Target, Carrier domain-containing protein: MNTTAEALRSFVVENFLFGADTPFTDQDSLLEQGIIDSTGVLELITFLESRYQIAIADEELVPENLDSIANLTRFVTAKCGTGNRPAAQPVTAT
Starting binder, a nanobody numbered sequentially along its chain: QVQLQESGGGLVQAGDSLRLSCAASGRTSNIYQMGWFRQAPGKEREFVAGITWNTGFTHYADFVKGRFTISRDNVKNTVYLQMNSLKPEDTAVYYCAARLVEYTGGVLHRTMYWGQGTQVTVSS

The two are predicted to dock like this:
């Protein structure tokens, strides 16, 4: 059984690091290090909304929510814990 | 619709250096990452080094850390692997890889392309 952090780590490794067992910590910046770029953020949002059945508003697309595995885990956990609506709004609507 | 052409392989002595090149052609605008893998006879293909195309972020397999360096030239759509302090254990076919990401009709598509490979042989 994977925790949220483990699932996010696997997604980042598989989609942005060629599946390589390359050390990085959950606190490492994904954006400042350049592991992901703006296309990678879009991939990440698509994954999060689909996997966790959440809706992410444009105002929530900030480094405090998205810039590390730790930030992502906290953000996703909070969105799921608030009884957030199913992802009924397509990404292109925002 | 991307083609990858490796060059720079050859036969060298232990301790020597080589520089591999991989030129990408075709529809290169959607390249997200490029990297190098290798395959020795009787072994599975293994990751060597990767670079995130737009940011220049690099990462390496543990066995090559400190000896190999990946770099890119965005103008030439070319990725390089500088291999220093070569060992007989580095003998393999080295493959260039590119991961492309594009949106078509609101759907995200990921595709991996491979070159034909270039032989590196390190004699003791």
């Amino acid at each position: 059984m994977n925790t949220t952090a483990e699932a996010l780590r696997s997604f980042v490794v598989e989609n942005f690091l060629f599946g390589a067992d390359t050390p990085f910590t959950d606190q490492d910046s994904l954006l400042e290090q350049g592991i992901i770029d703006s296309t990678g953020v879009l991939e990440l949002i698509t994954f999060l909304e689909s996997r966790y059945q959440i809706a992410i508003a444009d105002e929530e697309l900030v480094p405090e929510n998205l810039d590390s595995i730790a930030n992502l885990t906290r953000f996703v956990t909070a969105k799921c814990g608030t009884g957030n609506r199913p992802a009924a709004q397509p990404v292109t609507a925002t | 619709q991307v083609q990858l052409q490796e060059s720079g392989g050859g036969l060298v002595q232990a301790g020597d250096s080589l520089r591999l090149s991989c030129a990408a052609s075709g529809r290169t605008s959607n390249i997200y990452q490029m990297g190098w893998f290798r395959q020795a006879p009787g072994k599975e293909r293994e990751f060597v080094a990767g670079i995130t195309w737009n940011t220049g972020f690099t990462h390496y397999a543990d066995f090559v850390k400190g000896r190999f360096t990946i770099s890119r030239d965005n103008v030439k759509n070319t990725v390089y692997l500088q291999m220093n302090s070569l060992k007989p254990e580095d003998t393999a076919v080295y493959y260039c890889a590119a991961r492309l990401v594009e949106y078509t009709g609101g759907v995200l598509h990921r595709t991996m392309y491979w070159g034909q490979g270039t032989q590196v042989t390190v004699s003791s």

Nobody has measured binding here; the structures and the effects described are all output from a structure prediction model.

## Round 1

Q: Is a triple change tolerated without loss of predicted affinity: arginine in place of Tyr32 (CDR1), valine in place of Phe57 (CDR2) and isoleucine in place of Leu108 (CDR3)? In the baseline, Tyr32 lies against the target's Phe16, Asp37, Thr39 and Gly40, Phe57 against its Leu17, Gln33, Gly34 and Ile35, and Leu108 against its Glu43.

A: No, predicted affinity is largely lost, and the baseline stays. The model no longer settles on a confident placement, so there are no new contacts to read. One likely factor is that valine covers less of the target than the broad ring of Phe57, but the three changes can't be separated.

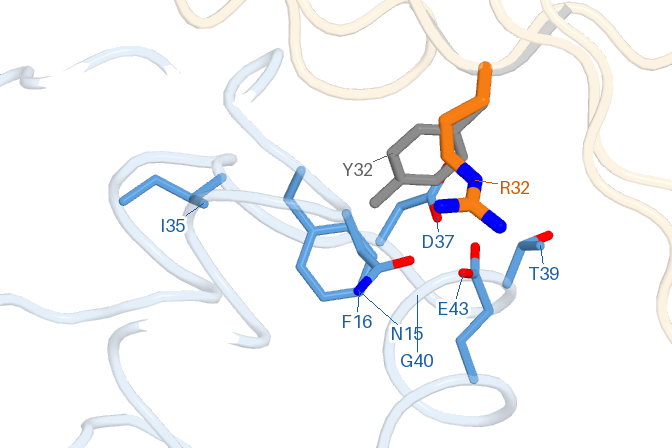
Arginine in place of Tyr32, laid onto the earlier design's pose, with the old side chain in gray, the new one in orange and target residues including Phe16, Asp37 and Thr39 in blue. Each close-up shows one of several predicted models, with close polar atoms joined by dashes; the discussion ignores those that don't recur across predictions.

## Round 2

Q: Is predicted binding to the target lower or higher after phenylalanine replaces Tyr32, arginine replaces Thr52 (CDR2) and proline replaces Leu108? Tyr32 and Leu108 make the contacts described in round 1; Thr52 only grazes the target's Phe16, Gly34 and Ile35.

A: Lower, so the baseline stands. Phe32 keeps only Phe16, and Pro108 has no lasting contact. Arg52 does gain a hydrogen bond to the backbone of Ile35 and a salt bridge with Asp37. Elsewhere, binder Asn54 loses its hydrogen bond to Asp37, Arg99 its bond to the backbone of Asn15, and Val101 its contact with Thr39. The new charge pairing probably doesn't repay these losses.

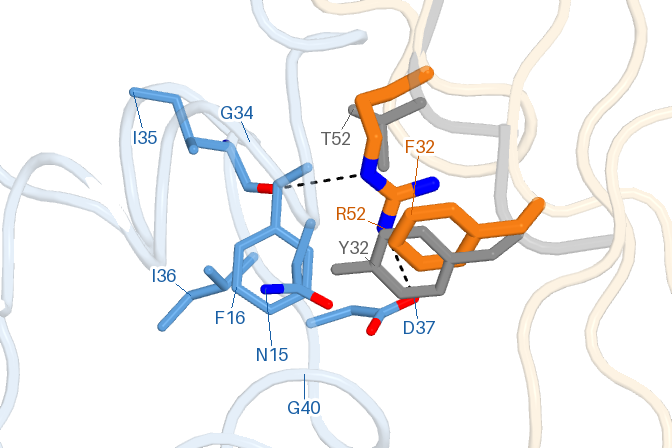
Phenylalanine in place of Tyr32 and arginine in place of Thr52, with target residues including Phe16, Ile35 and Asp37.

## Round 3

Q: Could asparagine in place of Tyr32, phenylalanine in place of Thr52 and histidine in place of Phe57 together boost predicted binding? The old residues are still those of the starting design: Tyr32 and Phe57 well in contact, Thr52 at the edge.

A: No, the set likely reduces binding by a wide margin, and the baseline is kept. The predicted complex is too uncertain to give contacts. Histidine is more polar than phenylalanine, which may suit the target's apolar Leu17 and Ile35 less well, though the blame can't be assigned to one change.

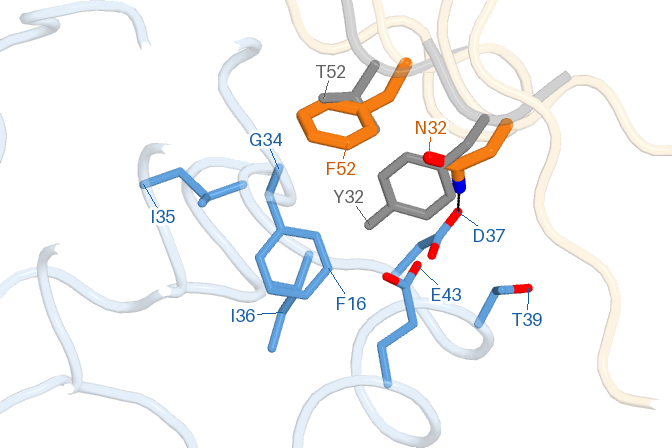
Asparagine in place of Tyr32 and phenylalanine in place of Thr52, with target residues including Phe16, Ile35 and Asp37.

## Round 4

Q: Compare the baseline with a variant carrying lysine in place of Gly50 (CDR2), isoleucine in place of Phe57 and isoleucine in place of Tyr103 (CDR3). Which is predicted to bind more tightly? Gly50 comes near the target's Phe18, Phe57 covers Leu17 through Ile35 as before, and Tyr103 rests on Leu42.

A: The baseline, by far, and it remains in place. The model finds no trustworthy pose for the variant. A long, charged lysine where glycine had no side chain is probably unwelcome beside the apolar ring of Phe18, but the two isoleucines may matter as well.

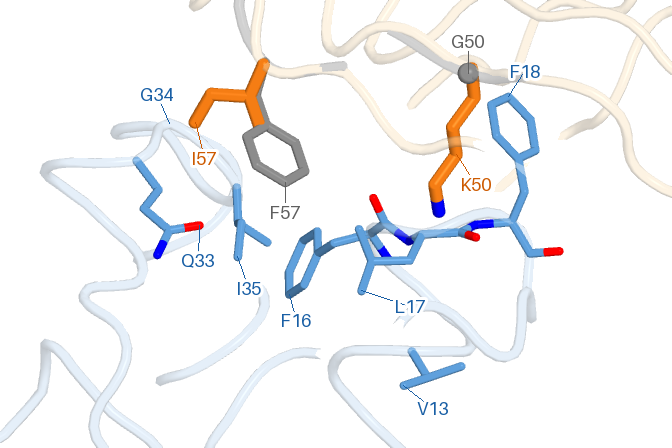
Isoleucine in place of Phe57 and lysine in place of Gly50, laid onto the earlier design's pose, with target residues including Leu17, Phe18 and Ile35.

## Round 5

Q: Are threonine in place of Tyr32 and valine in place of Phe57 tolerated without loss of predicted affinity? Both old residues are aromatic and keep their starting contacts.

A: No, some predicted affinity is lost, and the baseline holds. This time the pose can be read. Thr32 touches only Thr39, while Val57 keeps Gln33 and Gly34 but gives up Leu17 and Ile35. Asn54 gains packing against Asp37. The likely reason is that two smaller side chains cover less of the target.

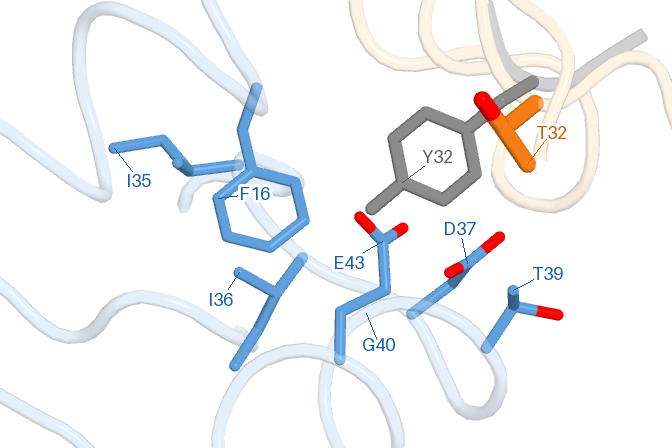
Threonine in place of Tyr32, with target residues including Phe16, Asp37 and Thr39.

## Round 6

Q: Is predicted binding lower or higher after alanine replaces Gln33 (CDR1), phenylalanine replaces Leu108 and proline replaces Arg110 (CDR3)? Gln33 hydrogen-bonds to the backbone of the target's Phe16 and touches Phe16 and Phe18. Leu108 touches Glu43. Arg110 contacts and hydrogen-bonds Asn15 and forms a salt bridge with Glu43.

A: Higher, so all three changes enter the baseline. Ala33 keeps Phe18, Phe108 now reaches Leu42, Glu43 and Thr46, and Pro110 merely skims Glu43. Thr52 gains a hydrogen bond to the backbone of Gly34, while Tyr32 and Val101 let go of Thr39. The larger aromatic surface at 108 may outweigh the lost polar contacts, though no variant isolates it.

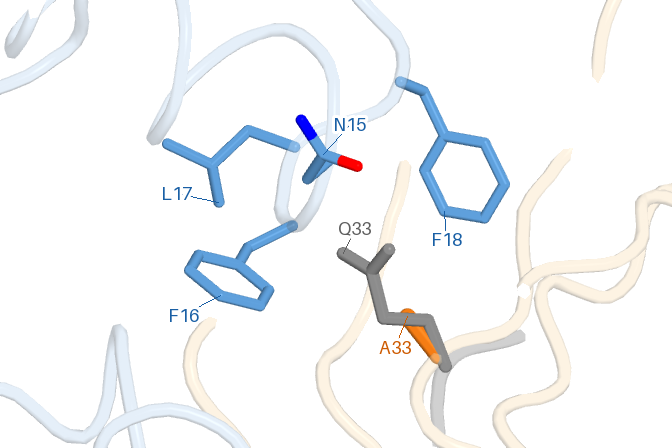
Alanine in place of Gln33, with target residues Asn15, Phe16, Leu17 and Phe18.

## Round 7

Q: Could valine in place of Thr52, threonine in place of Leu100 (CDR3) and glycine in place of Val107 (CDR3) boost predicted binding? Thr52 now hydrogen-bonds to the backbone of Gly34; Leu100 and Val107 have no lasting contact with the target.

A: Yes, the set likely boosts binding, and it joins the baseline. Val52 loses the hydrogen bond and only brushes Phe16, Gly34 and Ile35, while positions 100 and 107 still stay clear of the target. The contacts don't explain this gain.

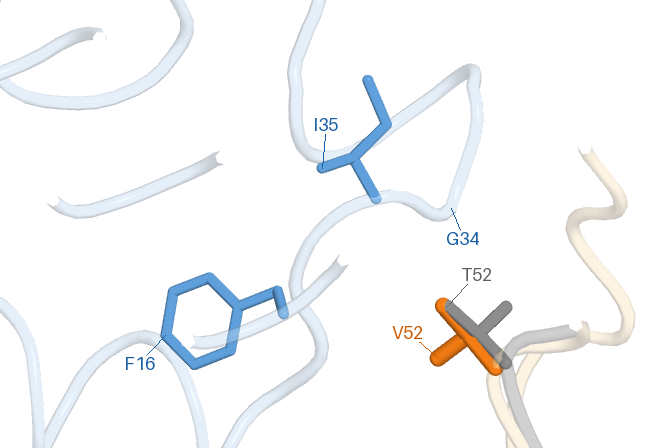
Valine in place of Thr52, with target residues Phe16, Gly34 and Ile35.

## Round 8

Q: Compare the baseline with a variant carrying valine in place of Phe57, glutamine in place of Arg99 (CDR3) and glycine in place of Phe108. Which is predicted to bind more tightly? Arg99 now contacts Asn15 and Phe18, hydrogen-bonds to Asn15 and its backbone, and pairs with the charge of Glu43. Phe57 and Phe108 keep the contacts already described.

A: The baseline, by a large margin, so nothing is carried forward. No dependable pose emerges. Glycine has no side chain to cover Leu42, and neutral glutamine can't form a salt bridge with Glu43; either loss could contribute.

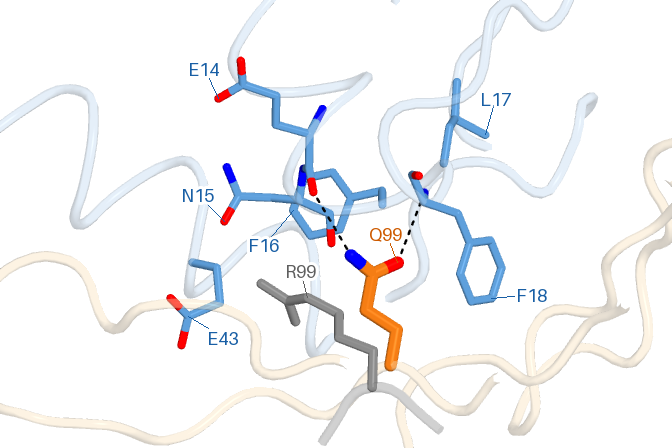
Glutamine in place of Arg99, with target residues including Asn15, Phe18 and Glu43.

## Round 9

Q: Are arginine in place of Met34 (CDR1), asparagine in place of Gly50 and tyrosine in place of Phe57 tolerated without loss of predicted affinity? Met34 and Gly50 both lie at the fringe of Phe18; Phe57 covers Leu17, Gln33, Gly34 and Ile35.

A: No, the predicted loss is large and the baseline is unchanged. The model can't place the variant with confidence. Polar or charged groups near Phe18 are a plausible cause. Tyrosine keeps an aromatic ring at 57, but its own effect stays hidden.

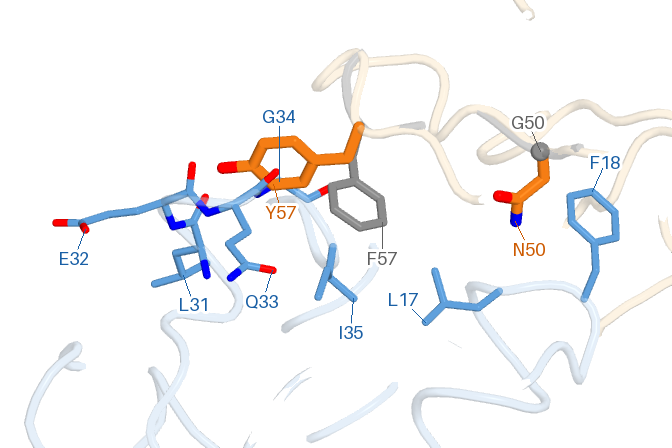
Tyrosine in place of Phe57 and asparagine in place of Gly50, laid onto the earlier design's pose, with target residues including Leu17, Phe18 and Ile35.

## Round 10

Q: Is predicted binding lower or higher after histidine replaces Tyr32, phenylalanine replaces Ala33 and arginine replaces His59 (CDR2)? Tyr32 touches Phe16, Asp37 and Gly40 and hydrogen-bonds to the backbone of Ile35 and Asp37. Ala33 sits on Phe18, and His59 on Leu17 and Thr22.

A: Much lower, and the baseline remains. The interface is no longer predicted reliably. Swapping small Ala33 for bulky phenylalanine may crowd the space by Phe18, although the other two changes could share the blame.

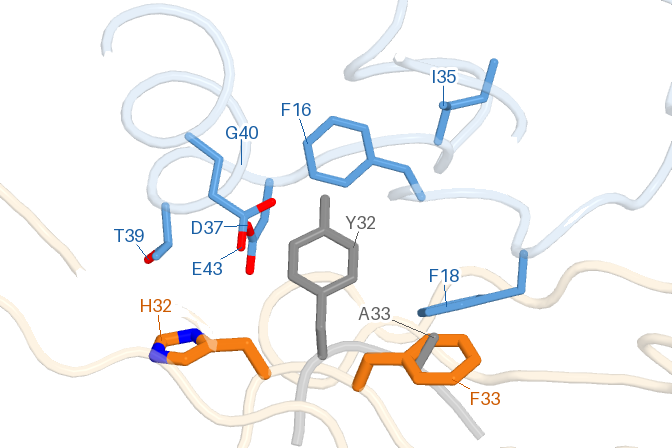
Histidine in place of Tyr32 and phenylalanine in place of Ala33, with target residues including Phe16, Phe18 and Asp37.

## Round 11

Q: Could aspartate in place of Gly35 (CDR1) and proline in place of Gly50 boost predicted binding? Both glycines come close to Phe18 without firm contact.

A: No, the pair likely weakens binding severely, and the baseline stays. Again there is no pose to trust. A charged aspartate is probably a poor neighbor for the apolar Phe18, but proline's part can't be told apart.

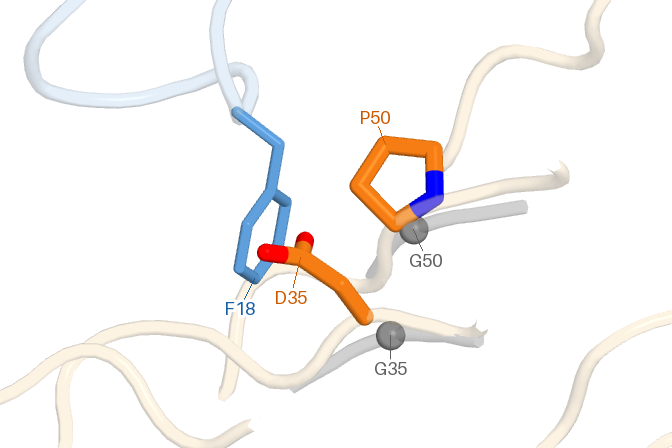
Proline in place of Gly50 and aspartate in place of Gly35, laid onto the earlier design's pose, with target residue Phe18.

## Round 12

Q: Compare the baseline with a variant carrying asparagine in place of Tyr32, tryptophan in place of Phe57 and lysine in place of Phe108. Which is predicted to bind more tightly? All three old residues are aromatic and in contact; Phe108 covers Leu42, Glu43 and Thr46.

A: The baseline, by a wide gap, and it is retained. The variant's contacts can't be read from so uncertain a model. Lysine brings a charge but loses the apolar ring that meets Leu42, which may be part of the problem.

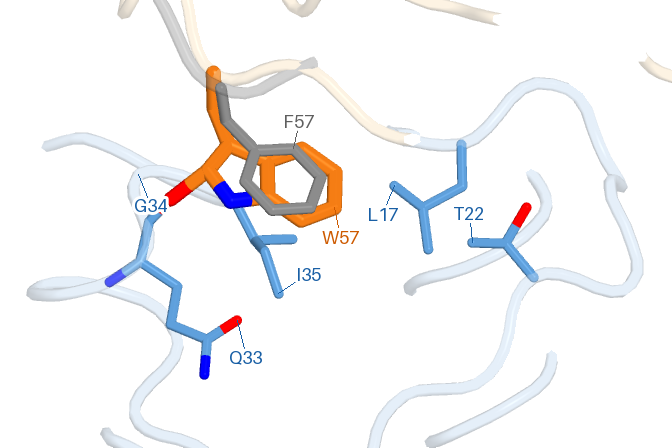
Tryptophan in place of Phe57, with target residues including Leu17, Gln33 and Ile35.

## Round 13

Q: Are asparagine in place of Gly35, serine in place of Asn54 (CDR2) and tyrosine in place of Pro110 tolerated without loss of predicted affinity? Gly35 is near Phe18, Asn54 hydrogen-bonds to Asp37, and Pro110 is at the margin of Asn15.

A: No, predicted affinity drops sharply, and the baseline is kept. No clear binding mode survives. Serine is shorter than asparagine and may not reach Asp37, but the bulkier residues at 35 and 110 are equally open to suspicion.

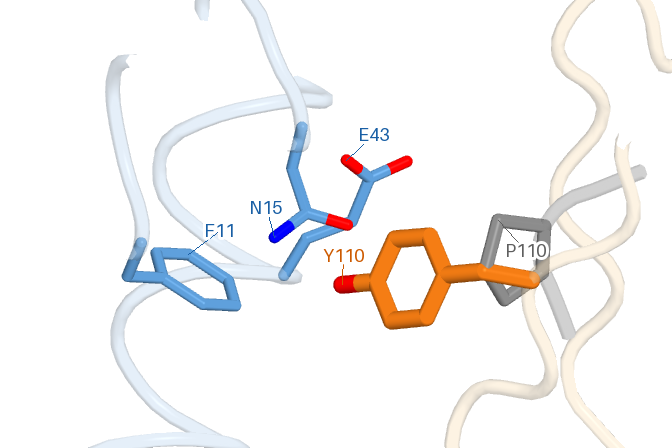
Tyrosine in place of Pro110, with target residues Phe11, Asn15 and Glu43.

## Round 14

Q: Is predicted binding lower or higher after methionine replaces Phe57, valine replaces Arg99 and isoleucine replaces Phe108? The old residues hold, in turn, the Leu17 to Ile35 patch, Asn15 with Phe18 and Glu43, and Leu42 with Glu43 and Thr46.

A: Far lower, so the baseline continues. The pose is again unreliable. Valine's side chain can offer neither a hydrogen bond to Asn15 nor a charge to Glu43, a likely but unisolated cause.

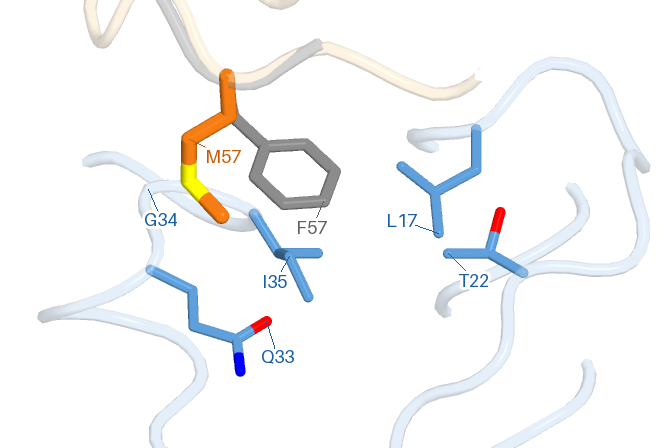
Methionine in place of Phe57, laid onto the earlier design's pose, with target residues including Leu17, Gln33 and Ile35.

## Round 15

Q: Could threonine in place of Tyr32 and isoleucine in place of Val52 boost predicted binding? Tyr32 has the contacts given in round 10, and Val52 only skirts Phe16, Gly34 and Ile35.

A: Yes, the pair likely boosts binding, and both changes enter the baseline. Thr32 has no lasting contact, but Ile52 now rests on Phe16. Asn54 adds packing against Asp37, while Arg99 leaves Phe18. Isoleucine's extra apolar bulk probably suits Phe16, though the pair was tested only together.

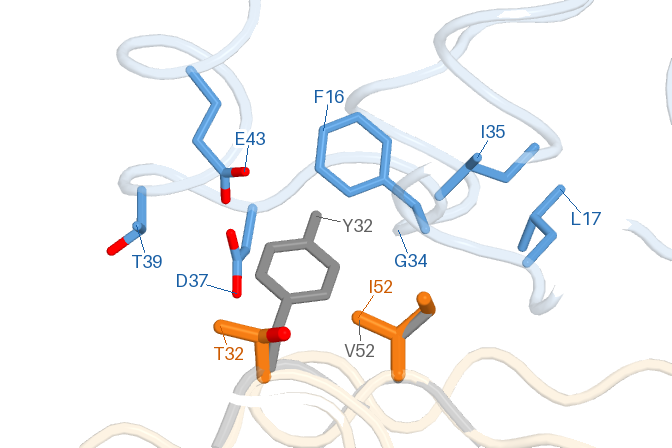
Threonine in place of Tyr32 and isoleucine in place of Val52, with target residues including Phe16, Ile35 and Asp37.

## Round 16

Q: Compare the baseline with a variant carrying leucine in place of Asn54, lysine in place of Arg99 and leucine in place of Phe108. Which is predicted to bind more tightly? Asn54 packs against and hydrogen-bonds to Asp37. Arg99 touches Asn15 and Phe16, hydrogen-bonds to the backbone of Asn15 and pairs with Glu43. Phe108 covers Leu42, Glu43 and Thr46.

A: The baseline, which stays. Leu54 still touches Asp37 but loses the hydrogen bond. Lys99 keeps its salt bridge and its hold on Asn15 but drops Phe16, and Leu108 drops Thr46. Val101 gains Thr39. Small losses at all three positions may add up.

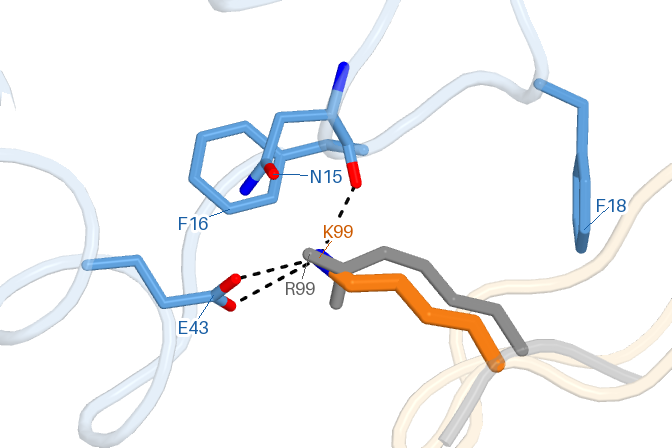
Lysine in place of Arg99, with target residues Asn15, Phe16, Phe18 and Glu43.

## The final design

The best design is the baseline set in round 15, predicted to bind far better than the starting one. It carries Thr32, Ala33, Ile52, Thr100, Gly107, Phe108 and Pro110.

Final binder: QVQLQESGGGLVQAGDSLRLSCAASGRTSNITAMGWFRQAPGKEREFVAGIIWNTGFTHYADFVKGRFTISRDNVKNTVYLQMNSLKPEDTAVYYCAARTVEYTGGGFHPTMYWGQGTQVTVSS

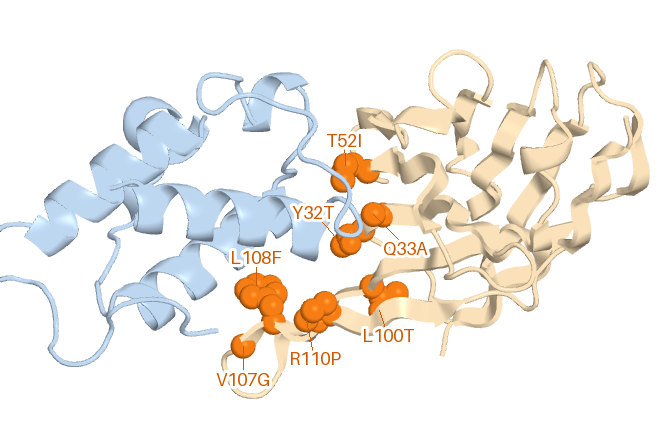
The whole final complex, with the target in pale blue, the binder in pale orange and the side chains that differ from the start as orange spheres.

## What this target wants from a binder

The predictions favor an apolar, partly aromatic surface framed by a few polar contacts. In CDR2, keep Phe57 over Leu17, Pro23, Gln33, Gly34 and Ile35: valine, isoleucine, histidine, tyrosine, tryptophan and methionine all appear in losing sets, though never alone. Isoleucine at 52 suits Phe16, and Asn54 is worth keeping for its hydrogen bond to Asp37.

In CDR3, phenylalanine at 108 is favored over Leu42, Glu43 and Thr46; every later replacement falls in a losing set. Position 99 wants a positive charge facing Glu43, with arginine preferred to lysine, again without isolated proof.

Near Phe18, keep position 33 small and leave Gly35 and Gly50 alone, since every set that adds a side chain at either glycine loses badly. Position 32 depends on context: threonine appears in a losing set with Val57 and in a winning one with Ile52. The binder's Phe37, Phe47 and Met112 also meet Phe18, and Thr55 hydrogen-bonds to the backbone of Gly34, but none of these was varied. Avoid negative charge near the target's Asp21, where the binder's Asp62 already sits close with like charge.